The binder, a nanobody, covers one face of a helix and the nearby loops of a DUF2188 domain-containing protein from Actinomycetes. The helix presents basic side chains alongside a threonine, a histidine and a methionine. All structures, and all verdicts on whether a substitution helps or harms binding, come from computation rather than measurement.

Target sequence: MEGDVETLYENQLWKNRVEGHQRAANTAKSRAEAVKTGRHMAKARRSVHTVRAEDGTVASRDDYRTSRRGVPLPLE

Starting nanobody: QVQLVESGGGLVQAGGSLRLSCAASGSISSIFAMGWYRQAPGKQRELVAVIFRGGITDYADSVEGRSTISSDNAKNTVYLQLSSLKPEDTAVYYCNAVDSTGDDDDDDEDYWGQGTQVTVSS

In silico complex, binder last:
């Protein structure tokens, strides 16, 4: 879906891609770094984070549409 | 602990530009990401832009193409340049910093500024 974040391995590099954006995918030096960055992007966007294995299959999918990042603080 | 000091908000005409600044101080060596969120009356606080350690950036769809987040590594300061401002950009803008020493759960250590008002007149 538009705004969803995908962490994937392509051309020997781990990358994060945002669905519906025209920007080039960003790259990371390791899978762990790419996954961490992609998770935070999805949490901030309140979107779904998909991590693909090197062979292209889905390794995980996490739904952050109810993420508390950005939820208004209660009035006192 | 991390302190965030925001500046740069104000009243601007539609079509105008504004530059927001956020300086971080304190225990900043472990900050993983810094960014800007905004909250308009009656809406949830939403992402505007984020910059990660290493320079990776992301932008909300609503500001894509008319905003730039950047950092001054020497000063631990991030900037948000907004251009082609619209009345719907009116909101309180909050600076955010994320500490990388936590694991990946939803209650990672976030630090927030007190917010700066941006008002765009039509």

Residues are numbered sequentially along each chain, not by an antibody scheme. Initially, binder F32 and F52 lie against the target helix around T37 and H40, while binder D58 and D110 form salt bridges with target R45 and R69, respectively. Each mutant is made from the running best and compared with it, beginning with the starting design.

The mutant D58->N, D108->L has lower predicted affinity and is set aside. In CDR2, N58 still reaches target M41 and R45, but a hydrogen bond replaces the salt bridge. In CDR3, L108 cannot keep the hydrogen bond to target H40, and the binder shifts. Either loss could contribute.

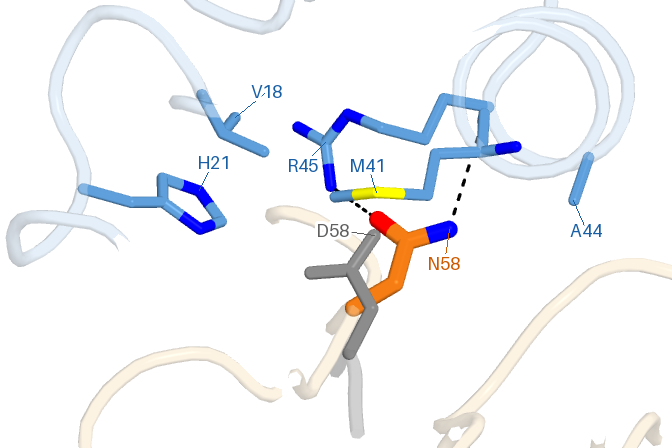
D58->N near target M41, A44 and R45, with the old side chain gray, the new one orange and target residues blue. Throughout, dashed lines are the polar contacts of just the one model drawn; the text goes by what most predictions agree on, which may be fewer bonds.

D108->T alone leaves predicted affinity about the same and is not kept. T108 has no stable target contact, so the aspartate's hydrogen bond to target H40 appears dispensable. This casts some suspicion on D58->N in the previous mutant, although threonine and leucine need not behave alike.

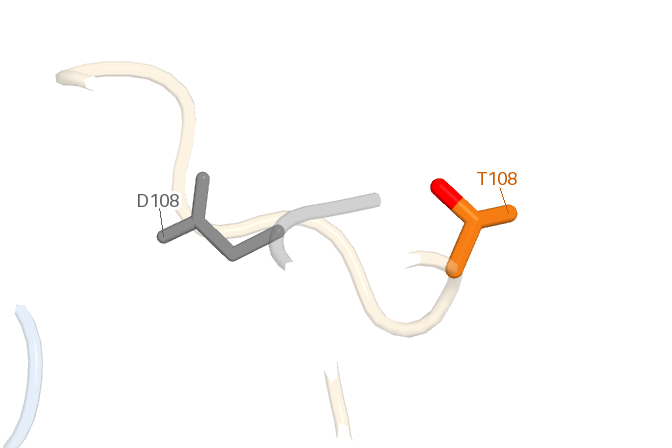
D108->T, with the old binder overlaid on the new pose and no target residue near enough to draw.

With I56->N and D58->W, predicted affinity is lower. These CDR2 substitutions replace an isoleucine resting on target N26 and the acid paired with target R45. The mutant cannot be placed reliably on the target, so no new contacts are available to explain the result.

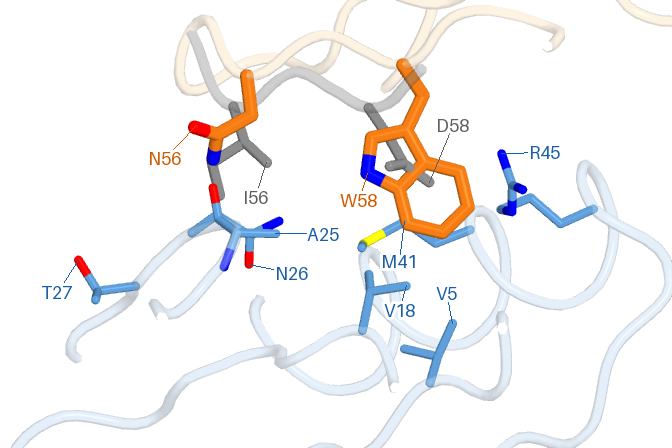
I56->N and D58->W near target N26, M41 and R45.

Combining F32->N with D110->E also lowers predicted affinity. The CDR1 phenylalanine spans target K36, T37 and H40, whereas the smaller asparagine reaches only H40. E110 preserves the salt bridge to target R69, making the lost ring the likelier cause, though several hydrogen bonds elsewhere also disappear.

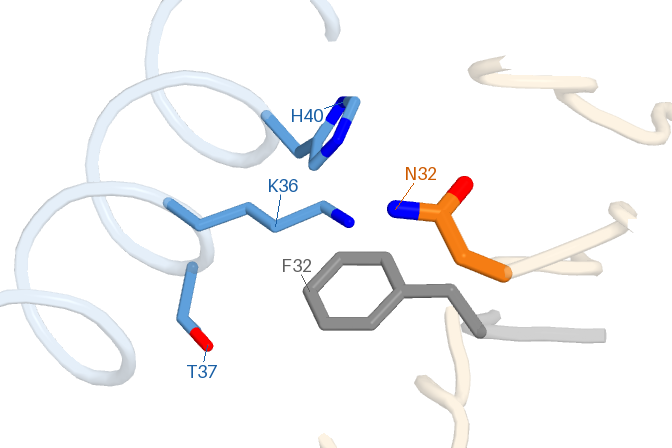
F32->N beside target K36, T37 and H40.

The CDR3 mutant V98->L, D103->E has higher predicted affinity and becomes the running best. Valine only grazes the target, but leucine settles against target H40. Position 103, previously without a stable contact, now lies on target A32 and makes a backbone hydrogen bond to target R39. Both side chains are one carbon longer and may fit the helix better, but their contributions cannot be separated.

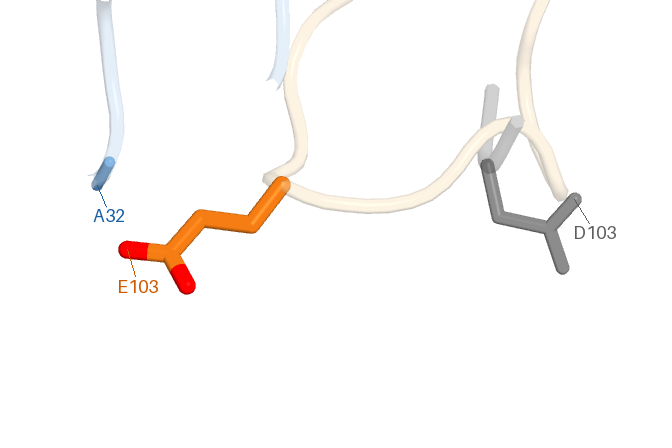
D103->E beside target A32, with the old binder overlaid on the new pose.

Predicted affinity is lower for D108->L with D110->E. L108 trades the hydrogen bond to target H40 for packing against target K36, and E110 keeps its salt bridge to target R69 but leaves G70. The binder shifts, breaking the backbone hydrogen bonds from its S100 and E103 to the helix. Both mutants containing L108 change pose, which suggests that leucine disturbs the placement of CDR3.

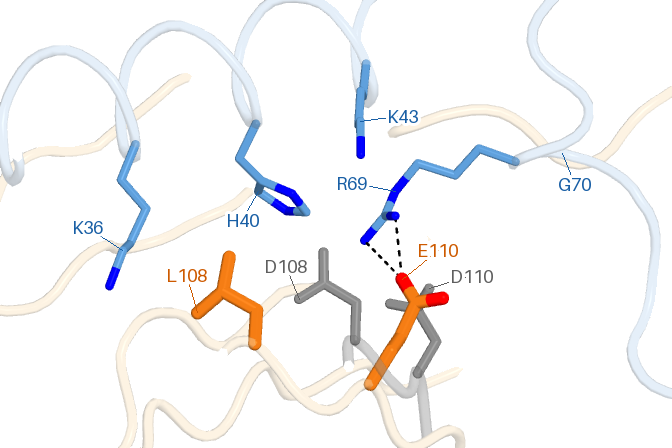
D108->L and D110->E near target K36, H40, R69 and G70.

The triple mutant F32->Y, F52->L, L98->F gives lower predicted affinity. In a shifted pose, Y32 touches only target H40, L52 loses target M41, and F98 lies against target A44 instead of H40. Changing three neighbours of H40 together probably upsets their fit, and no single substitution can be blamed.

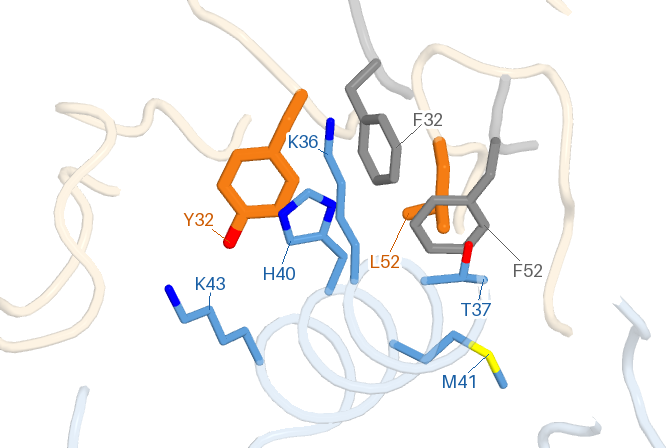
F52->L and F32->Y near target K36, T37, H40 and M41.

For I56->H with D105->Q, predicted affinity is lower. H56 keeps target N26 and gains a hydrogen bond to the backbone of target T27, but loses A28 and T37. Neutral Q105 replaces a salt bridge to target K43 with hydrogen bonds to K43 and Y64. Binder D108 picks up salt bridges to target R39 and K43, yet the new polar contacts apparently do not make up for the losses.

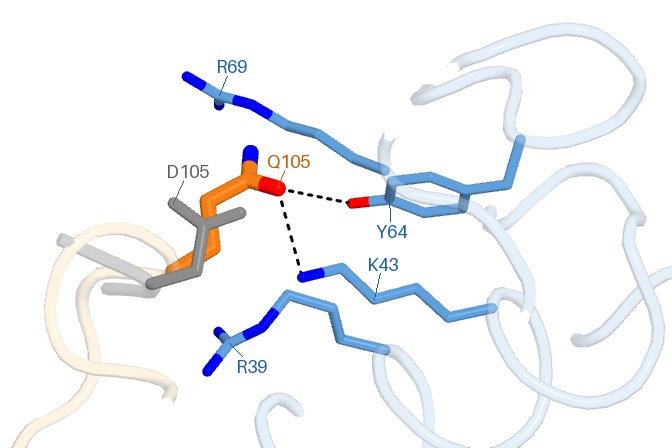
D105->Q among target R39, K43, Y64 and R69.

D110->W raises predicted affinity and is carried forward. This CDR3 position gives up its salt bridge to target R69 and instead packs against target V71 and P72. The nearby framework also engages that loop, with binder W112 hydrogen bonding to the P72 backbone and binder R45 touching target P74. Covering this nonpolar stretch with a large ring seems to be worth more than the charge pair.

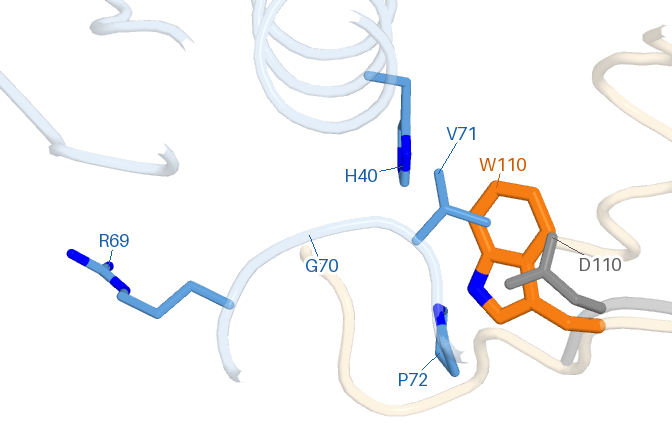
D110->W near target R69, G70, V71 and P72.

Predicted affinity is essentially unchanged by G102->S, which is not adopted. Both residues hydrogen bond to target K36 through their backbone, an interaction that does not need the added side chain.

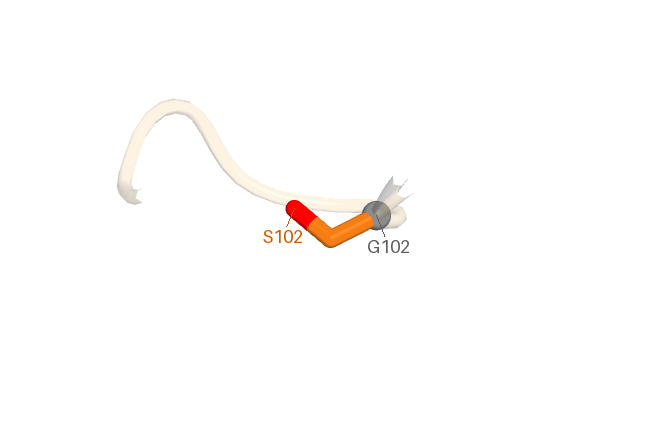
G102->S, with no target residue close enough to be shown.

The mutant F32->S, D104->G, D105->F has much lower predicted affinity. S32 only brushes target H40, leaving most of the ring's former surface uncovered. F105 loses the aspartate's salt bridges to target R39 and K43 and finds no stable replacement, while D104 had little contact to lose. The backbone hydrogen bonds from binder S100 and G102 to target K36 also vanish. Removing both a ring and a paired charge probably loosens the hold on the helix.

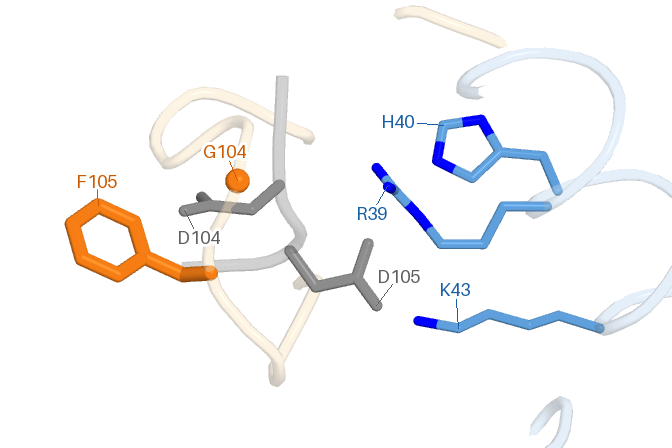
D105->F and D104->G near target R39, H40 and K43.

T101->D makes no appreciable difference to predicted affinity, and the running best stands. Like threonine, the aspartate only skims target K36 and forms no salt bridge. Proximity to a lysine is apparently not enough to make an acid useful.

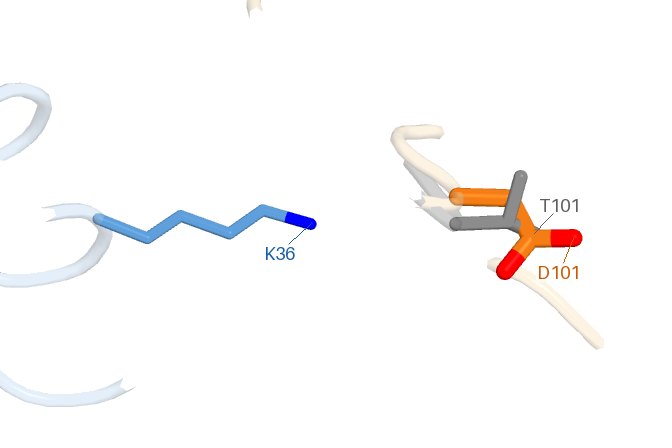
T101->D beside target K36.

Together, I31->F, F32->Y and T101->D give higher predicted affinity, and all three enter the running best. Y32 keeps a ring against target K36 and H40 and adds hydrogen bonds to the side chain and backbone of target T37. F31 makes no stable target contact, and D101 remains peripheral. Tyrosine is the most plausible source of the gain, but it is not tested alone. Its earlier appearance with L52 and F98 lacked these bonds, so any benefit may depend on its neighbours.

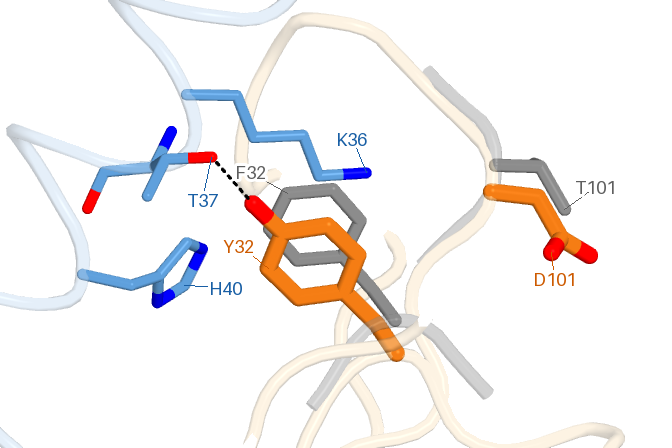
F32->Y and T101->D near target K36, T37 and H40.

F52->Y with D58->T results in lower predicted affinity. Y52 retains target T37, H40 and M41 and adds hydrogen bonds to H40 and the M41 backbone, while binder Y32 and D105 lose contacts with H40. T58 reduces the salt bridge with target R45 to a hydrogen bond. The cause could be the missing charge, rearrangement around H40, or both.

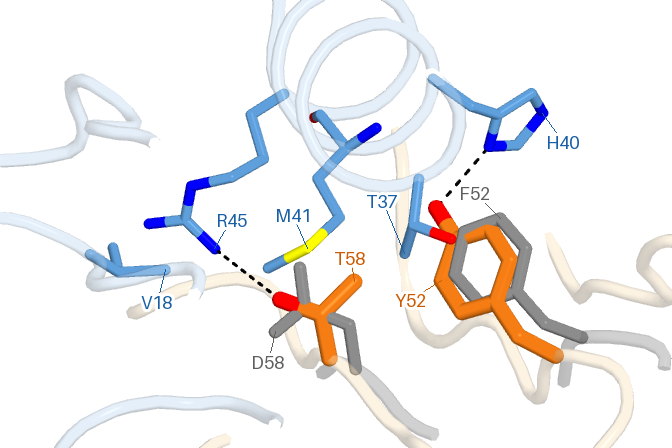
F52->Y and D58->T near target T37, H40, M41 and R45.

Predicted affinity is also lower with F52->W and I56->Q. W52 covers the same three target residues as phenylalanine, and Q56 keeps target N26 while hydrogen bonding to the T27 backbone. Binder D58 loses target M41, and binder D108 replaces D105 as a hydrogen bond partner of target H40. The bulkier ring may crowd its neighbours, but the contacts offer no clear explanation.

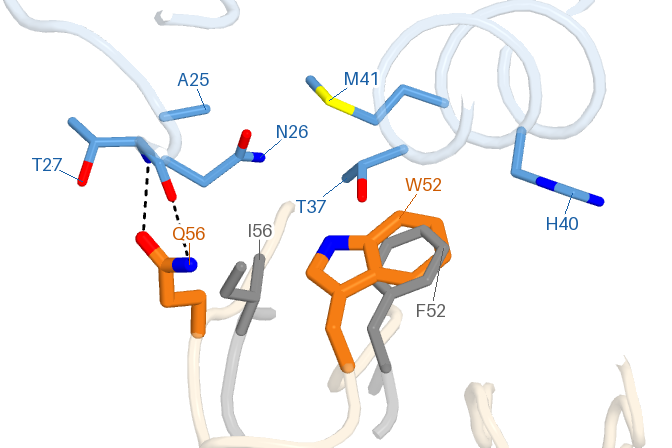
F52->W and I56->Q near target N26, T27, T37, H40 and M41.

F52->V alone gives much lower predicted affinity. Valine reaches target H40 but neither T37 nor M41, and the hydrogen bonds from binder Y32 to the T37 side chain and from binder S100 to target K36 are disrupted. The phenyl ring therefore seems both to cover the helix and to steady the surrounding contacts.

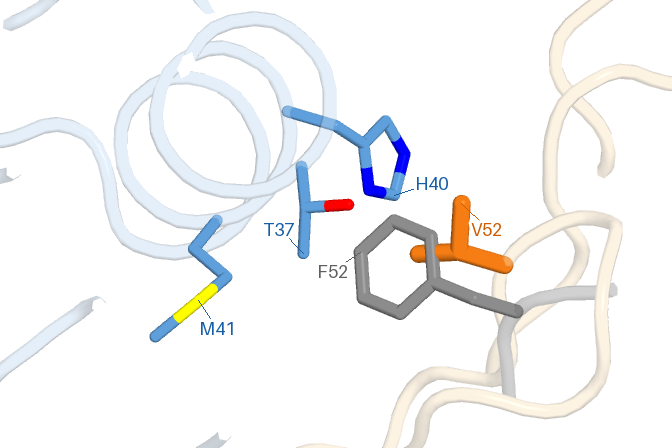
F52->V beside target T37, H40 and M41.

The best design overall carries I31->F, F32->Y, V98->L, T101->D, D103->E and D110->W. Its predicted affinity is much higher than that of the starting nanobody, and its interface is modelled with confidence.

Final sequence: QVQLVESGGGLVQAGGSLRLSCAASGSISSFYAMGWYRQAPGKQRELVAVIFRGGITDYADSVEGRSTISSDNAKNTVYLQLSSLKPEDTAVYYCNALDSDGEDDDDDEWYWGQGTQVTVSS

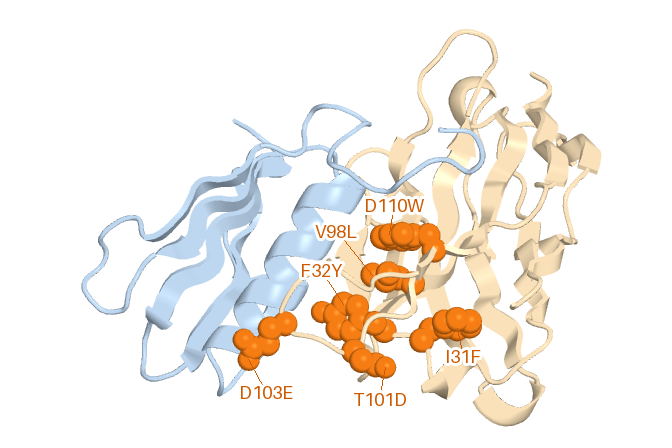
The final complex, with the target pale blue, the binder pale orange and side chains that differ from the start as orange spheres.

The predictions favor a binder that covers the helix at target K36, T37, H40 and M41 with two aromatic rings: phenylalanine at 52 and tyrosine at 32, where the hydroxyl can reach T37. Leucine at 98 and glutamate at 103, favored as a pair, extend this coverage, and CDR3 backbone hydrogen bonds secure target K36 and R39. The loop at target V71 and P72 suits a large nonpolar ring, supplied by binder W110 with framework W112 alongside.

Acids appear best kept at binder 58, facing target R45, and at 105, facing target R39 and K43, and isoleucine at 56, although these positions were changed only in combinations. Binder positions 101 and 102 tolerate the substitutions tried without benefit, as does 108 with threonine. The predictions argue against small side chains at 32 or 52, leucine at 108, and trading established helix packing or salt bridges for extra hydrogen bonds.